Researcher: The target is a pectinesterase inhibitor domain-containing protein from Rosales: MASFKFPKHTLLNFLLLLFALSQSFYQLSRLVAADNKLIEIVCHETDMPEVCVQCLTSDPGAETADRLGLTNIVVNCLDNHASSLESNMSNMSSVYKDRSTKKVLLGCSKRYLASKKDLLAAIVSLKSGQFDDAETLVTTTLDRHMSCLKRIKMHKEVKISSKLAYKMKIFEDLCQIADRIIERL

The starting nanobody, numbered sequentially along its chain, is: QVQLQESGGGLVQAGGSLRLSCAASGRTSILNVMGWFRQAPGKEREFVTAINLRSGSTNYADSVKGRFTISRDNAKNTAYLQMNSLKPEDTAVYYCAGRKLADLSSLEFFRYWGQGTQVTVSS

Here is the predicted structure of the unmutated complex.
């Protein structure tokens, strides 16, 4: 009959591992609680706290991020929305036969594509501590969005669905949110 | 982040002139547009004029075209409003405003505001 022995140091090592794991969980819990409070603080500093919270809480990394990390998450929300708006404008342009209407919508698509390039550059600028450059790239993004809105409003044949109008409003709000957060870095 | 301070308001007779100044301080490198709004008693605040600080391009409300001139001195971070041929209906509190958005055709997104200066035009 085989005798099974537990070495004495195995029990000690197991207890040390349990202690180390509990310390790691305790530290993680403190970081998560602090980041939930930070999300509320940062979003309350904006004029659109609900849109801010919806963006930040959609990324599980937000609960452990500092202010710079939260800023990166907002810029990523902007990039995702810019992709959606670029595609929506391009798809709409293929539905219209009128060349003037197609030109307006393709112009909007190009503006959102250019904004995606600037938003990627803004992430790079944030990582290098170039906050003024990042803020400029975000305000340029807002400028392009407003130019698209004006061209559509001036071109009354273009019909914007309520779903697309909502996406455009959220993008506009996120530009302002990003600007306010970067301003305080 | 940016502070705006108006000066130059006062009492003037109809047909007269005033020059308003708006000095910007703080993080002024973020400003692309400075402008002026006004609010008469019991009325909504209305746009008067704005200037793109980079290009020098301007926009004027129809009610002030030909009478008012906006300019800037970027070395002093100051915008000026020269008001000529003043009328009693120009009586209002004049607010300096600033924003980051460069497009002059939008009246939105003026984030920075002065305290206002009273302009009174007597008949």
């Amino acid at each position: 009959m085989a005798s099974f022995k537990f070495p004495k140091h195995t029990l000690l090592n197991f207890l040390l591992l349990l202690f180390a794991l509990s310390q790691s969980f305790y530290q993680l819990s403190r970081l998560v609680a602090a980041d939930n409070k930070l999300i509320e603080i940062v979003c309350h500093e904006t004029d659109m706290p609900e849109v801010c919270v919806q963006c930040l809480t959609s990324d599980p990394g937000a609960e452990t991020a500092d202010r710079l990390g939260l800023t990166n998450i907002v810029v990523n929300c902007l990039d995702n929305h810019a992709s959606s708006l670029e595609s929506n404008m391009s798809n709409m342009s293929s539905v219209y036969k009128d060349r003037s209407t197609k030109k307006v919508l393709l112009g909007c698509s190009k503006r959102y594509l250019a904004s995606k390039k600037d938003l990627l550059a803004a992430i790079v600028s944030l990582k290098s501590g170039q906050f003024d450059d990042a803020e400029t790239l975000v305000t340029t993004t807002l400028d392009r969005h407003m130019s698209c809105l004006k061209r559509i409003k001036m071109h009354k044949e273009v019909k914007i669905s309520s779903k697309l109008a909502y996406k455009m409003k959220i993008f506009e709000d996120l530009c302002q949110i990003a600007d306010r957060i970067i301003e305080r870095l | 982040q940016v502070q705006l301070q108006e000066s130059g308001g006062g009492l003037v007779q109809a047909g007269g002139s005033l020059r308003l100044s708006c000095a910007a301080s703080g993080r002024t490198s973020i400003l692309n547009v400075m402008g002026w709004f006004r609010q008469a008693p019991g009325k909504e605040r209305e746009f008067v004029t704005a200037i793109n600080l980079r290009s020098g391009s301007t926009n004027y409300a129809d009610s002030v075209k030909g009478r008012f001139t906006i300019s800037r001195d970027n070395a002093k971070n100051t915008a000026y409003l020269q008001m000529n041929s003043l009328k009693p209906e120009d009586t209002a509190v004049y607010y300096c405003a600033g924003r980051k958005l460069a497009d002059l055709s939008s009246l939105e997104f003026f984030r920075y505001w002065g305290q206002g200066t009273q302009v009174t035009v007597s008949s």

Modeller: All structures and outcomes here are computed predictions, with no binding measured.

Researcher: The first design is R27L+L101H. The binder's R27, in CDR1, forms salt bridges with target D132 and E135, while L101, in CDR3, packs against L142 and D143. Is predicted binding diminished?

Modeller: Yes, diminished, and the complex can't be modelled with confidence. Leucine cannot pair with acids, and histidine is more polar than the leucine it replaces, so either mutation could be responsible.

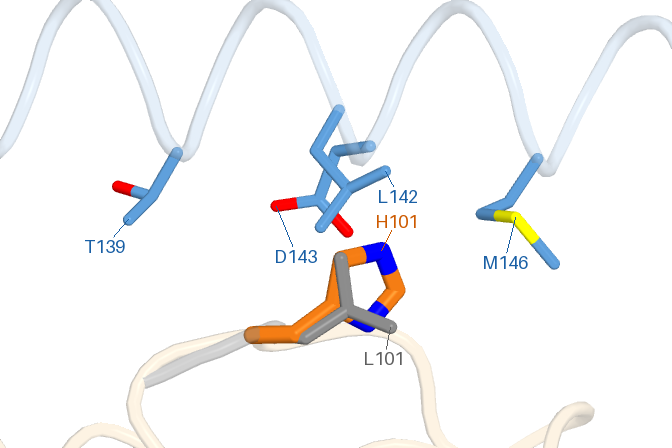
L101H laid onto the earlier pose near target T139, L142, D143 and M146, with the old side chain gray, the new one orange and target residues blue. Dashes in these pictures mark polar contacts in a single prediction; the text counts only contacts that most of the models share.

Researcher: Is R27G alone, at that same salt-bridging position, likely to hurt the interaction?

Modeller: Yes, it likely hurts, and no reliable pose emerges. This isolates position 27, suggesting that its positive charge helps anchor CDR1, though glycine may also loosen the loop.

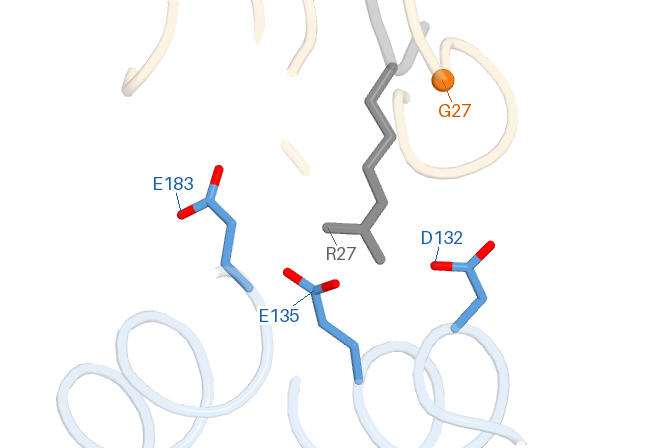
R27G beside target D132, E135 and E183.

Researcher: R27G+F109I also changes a CDR3 ring that rests against target M146, E172 and Q176. Does it leave predicted affinity intact?

Modeller: No, it drops below the starting design's, with the pose uncertain. R27G is already harmful by itself, so this says little about isoleucine.

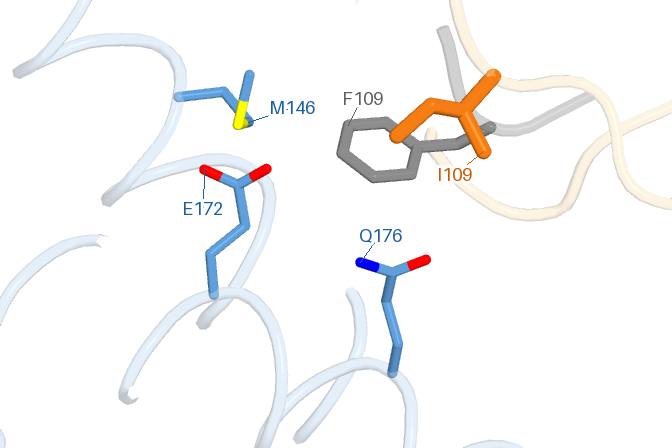
F109I laid onto the earlier pose near target M146, E172 and Q176.

Researcher: In R27Y+S29E+D103E, the binder's S29 has no steady contact beforehand, and D103 hydrogen-bonds through the backbone to target D143. Does the design lose or gain affinity?

Modeller: It is predicted to lose affinity and has no dependable pose. Removing arginine while adding an acid plausibly suits this acidic surface poorly, but the mutations can't be separated.

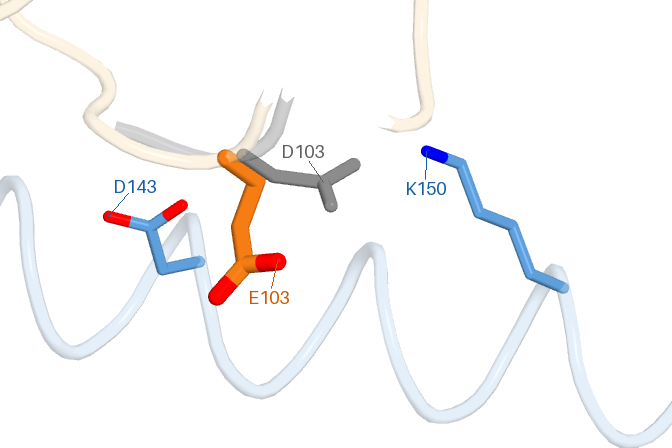
D103E laid onto the earlier pose near target D143 and K150.

Researcher: Next is S106R+R111I, both in CDR3. S106 makes no lasting contact. R111 forms salt bridges with target D179 and E183 and lies against the similarly charged R180. Is modelled binding diminished?

Modeller: Yes, and the binder's placement is unclear. Isoleucine may fit badly among charged residues, or arginine may be unwelcome at 106. The starting design remains the best design so far.

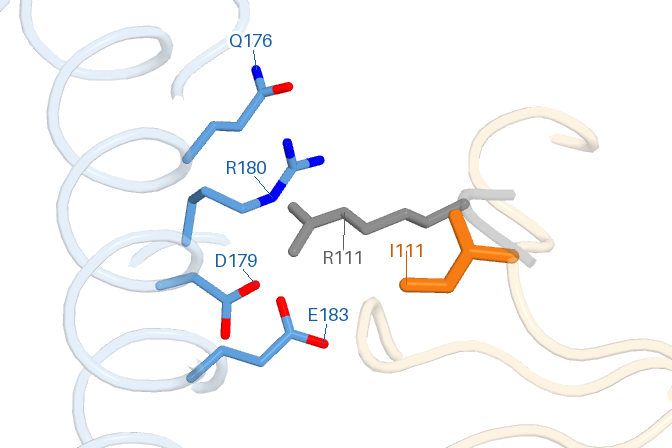
R111I beside target Q176, D179, R180 and E183.

Researcher: R111E reverses the charge facing that same cluster. Is it likely to hurt the interaction?

Modeller: No, it should actually help, and this becomes the best design so far. The salt bridges vanish and E111 sits near the target's acidic D179, so the contacts don't readily explain the gain. Relief from repulsion by R180 is only a possibility.

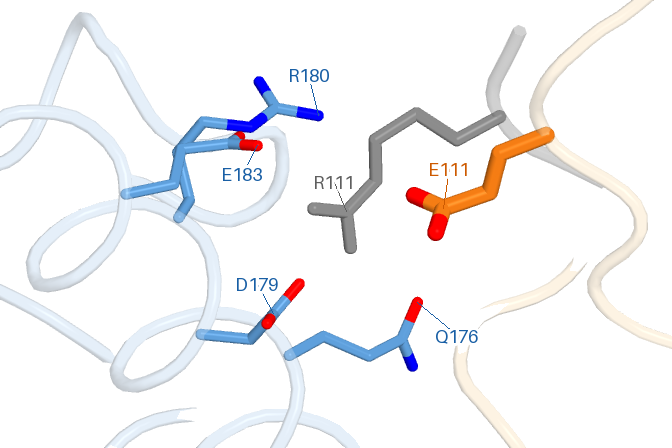
R111E beside target Q176, D179, R180 and E183.

Researcher: On that background comes I30Q+D103Y. The binder's I30 grazes target D132 and E135, and D103 has its backbone hydrogen bond to D143. Is predicted affinity intact?

Modeller: No, it drops sharply, leaving no trustworthy pose. A bulky tyrosine might disturb the loop beside D143, although glutamine could contribute too.

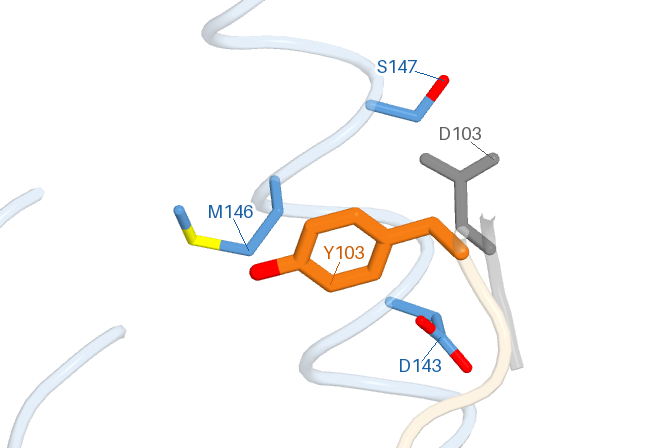
D103Y laid onto the earlier pose near target D143, M146 and S147.

Researcher: With A102R+E108Y, the binder's A102 starts with a backbone hydrogen bond to target D143, and E108 just brushes M146. Is affinity lost or gained?

Modeller: A large loss is predicted, with no convincing placement. Arginine might seem a natural partner for D143, but a close backbone contact may leave little room for it. The tyrosine's share is unknown.

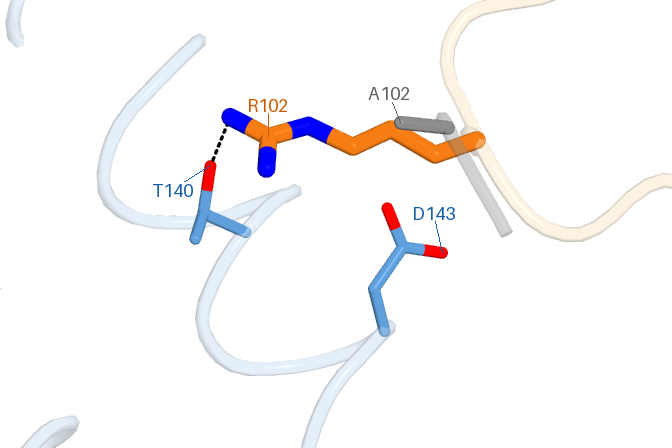
A102R beside target T140 and D143.

Researcher: Now I30L+K100R+Y112T. The binder's K100 packs against target E135, T139 and D179, with salt bridges to E135, D179 and E183. I30 lightly touches D132 and E135, and Y112 grazes E183. Is predicted binding diminished?

Modeller: Yes, greatly, and the pose is unresolved. Arginine keeps the charge, but its broad, flat tip may not fit where lysine's compact one does. The accompanying mutations leave that unproven.

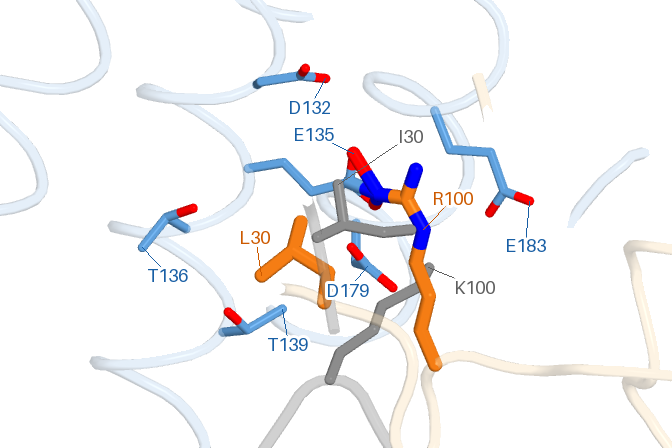
K100R and I30L beside target D132, E135, T136, T139, D179 and E183.

Researcher: I30W+A102P revisits the light contact with target D132 and E135 and the backbone bond to D143. Is it likely to hurt?

Modeller: Yes, it likely hurts a great deal, and no clear pose forms. Proline has no backbone NH to donate and restricts the loop, while tryptophan may crowd CDR1. Either could account for it.

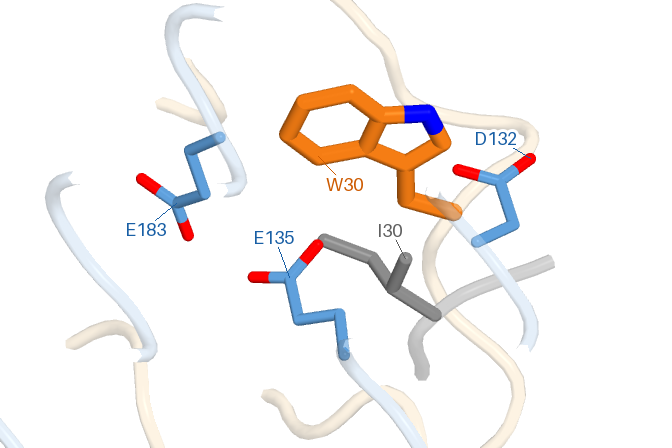
I30W beside target D132, E135 and E183.

Researcher: S29R+N32R changes CDR1. In the best design so far, S29 hydrogen-bonds to target D132 and N32 has no regular partner. Does predicted affinity stay intact?

Modeller: It actually increases, and both mutations carry forward alongside R111E. R29 forms a salt bridge with target D133, and R32 just reaches T136. Extra positive charge probably complements this acidic patch, though neither mutation is examined alone.

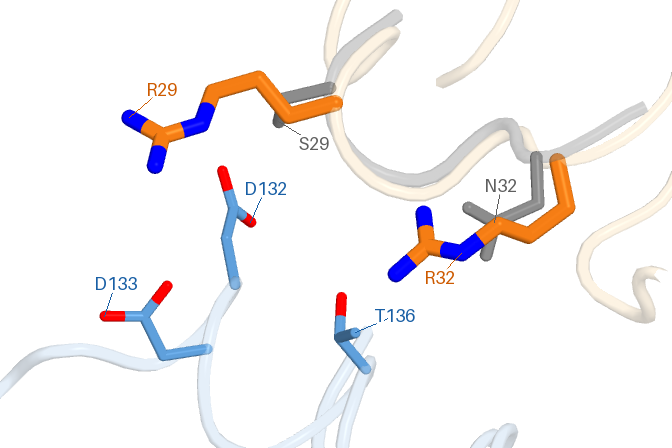
S29R and N32R beside target D132, D133 and T136.

Researcher: R32A+D103T alters that light touch on target T136, and D103, which by now only grazes D143. Does it lose or gain affinity?

Modeller: Neither, as predicted affinity is about the same, so it isn't kept. A32 has no steady contact, but T103 packs against and hydrogen-bonds to D143, and R29 gains a backbone bond to T136. The binder's S105 loses its hydrogen bond to target K150, while E111 no longer sits close to D179 and E183. These changes may cancel out.

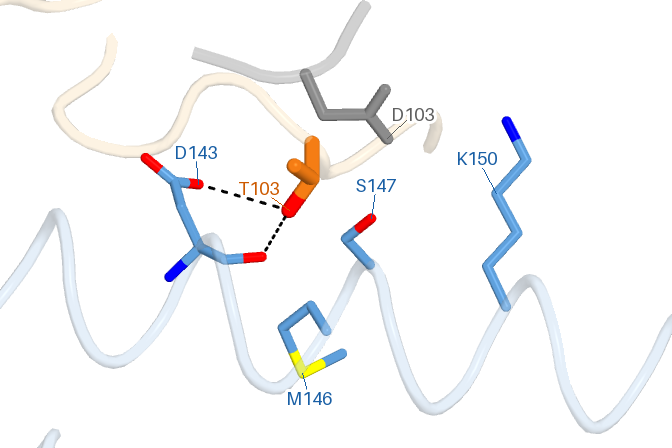
D103T beside target D143, M146, S147 and K150.

Researcher: Next is L101G+F109L. The binder's L101 lies against target T139, L142 and D143, and F109 against M146 and Q176. Is modelled binding diminished?

Modeller: Yes, severely, and the binder shifts. G101 makes a backbone bond to T139, while L109 packs against L142 and makes a backbone bond to D143. R29 switches from D133 to D132, and R32 engages D133 and T136. The bonds from A102 to D143 and S105 to K150 disappear. The new contacts apparently can't replace the original hydrophobic packing and loop position.

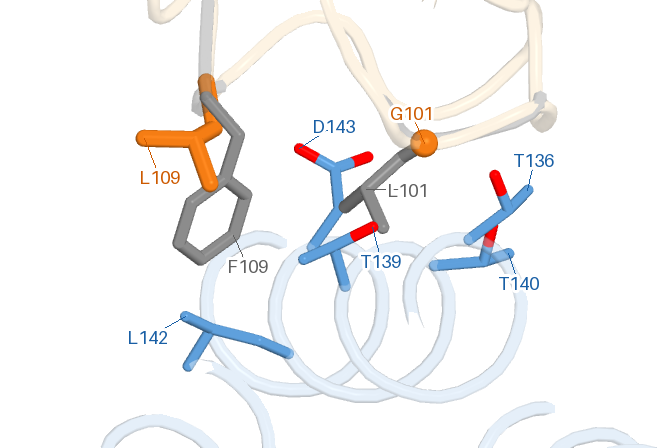
L101G and F109L, with the old binder laid onto the new pose, near target T136, T139, T140, L142 and D143.

Researcher: In R54S+S106L, the binder's R54, in CDR2, hardly touches target T136, and S106 has no steady contact. Is this likely to hurt the interaction?

Modeller: No, it should help, making this the best design so far. S54 has no lasting contact, while L106 packs against target M146. Covering methionine with a hydrophobic side chain is a plausible reason, though R54S may contribute.

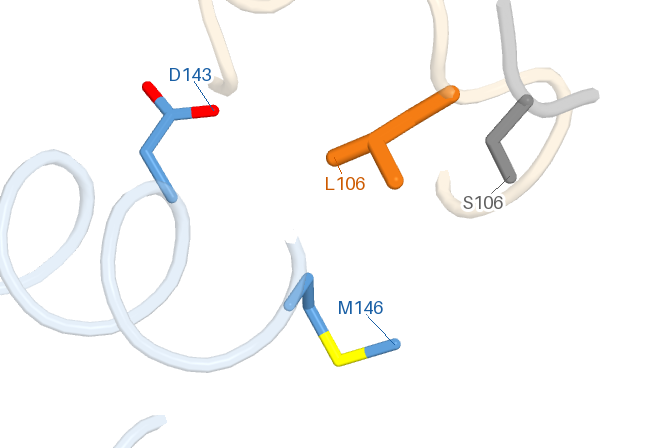
S106L beside target D143 and M146.

Researcher: R99K+E111R+Y112S follows. The binder's R99 has no stable contact, E111 sits near the target's acidic D179 and E183, and Y112 skims E183. Is predicted affinity intact?

Modeller: It actually increases, and the mutations are kept. K99 and S112 make no steady contacts. The restored R111 hydrogen-bonds to target Q176, still near R180 but without its original salt bridges. Elsewhere, I30 packs against E135 and D103 forms a salt bridge with K150. Since both charges at 111 feature in improvements, its preference probably depends on the surrounding loop.

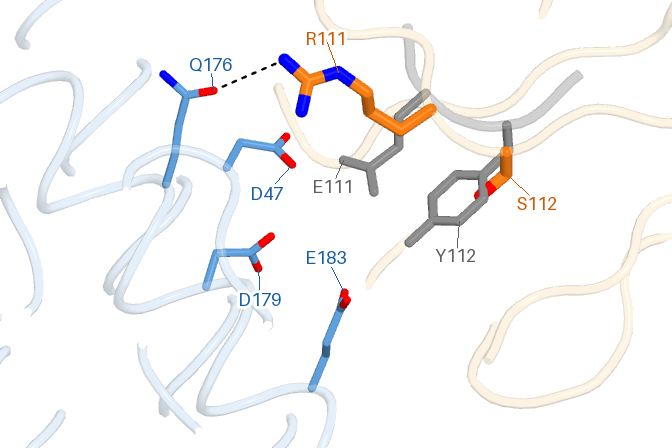
E111R and Y112S beside target D47, Q176, D179 and E183.

Researcher: Which design is best overall?

Modeller: That last one, carrying S29R+N32R+R54S+R99K+S106L+Y112S. It has a confidently modelled interface and far better predicted binding than the start: QVQLQESGGGLVQAGGSLRLSCAASGRTRILRVMGWFRQAPGKEREFVTAINLSSGSTNYADSVKGRFTISRDNAKNTAYLQMNSLKPEDTAVYYCAGKKLADLSLLEFFRSWGQGTQVTVSS

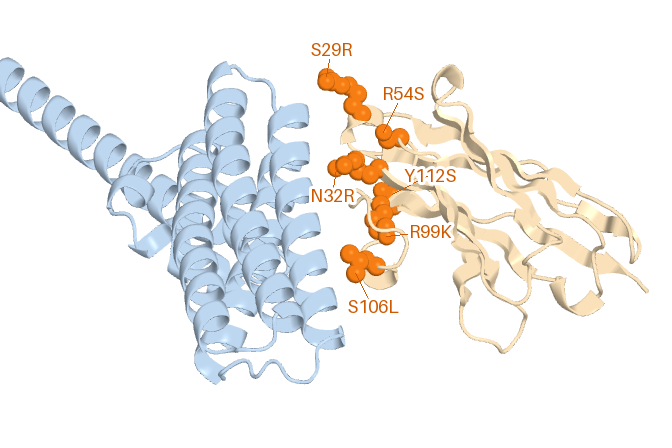
The final complex, with the target pale blue, the binder pale orange and side chains that differ from the start as orange spheres.

Researcher: What does this target want from a binder?

Modeller: The predictions favor positive charge against its acidic, helical face. The binder's R27 pairs with target D132 and E135, R29 with D133, and K100 with E135, D179 and E183. R32 hydrogen-bonds to T140, though it seems replaceable.

They also favor hydrophobic side chains in CDR3, with L101 and F109 against target L142 and L106 against M146. Between these, a small A102 and a short, polar residue at 103 hold the backbone against D143, while D103 and S105 engage K150. Position 111 can take either charge, depending on context.

The clearest thing to avoid is losing R27. The predictions also discourage shrinking L101 and F109 together. Replacing I30 or K100, putting arginine or proline at 102, and enlarging 103 all look risky, though those warnings come only from combined mutations.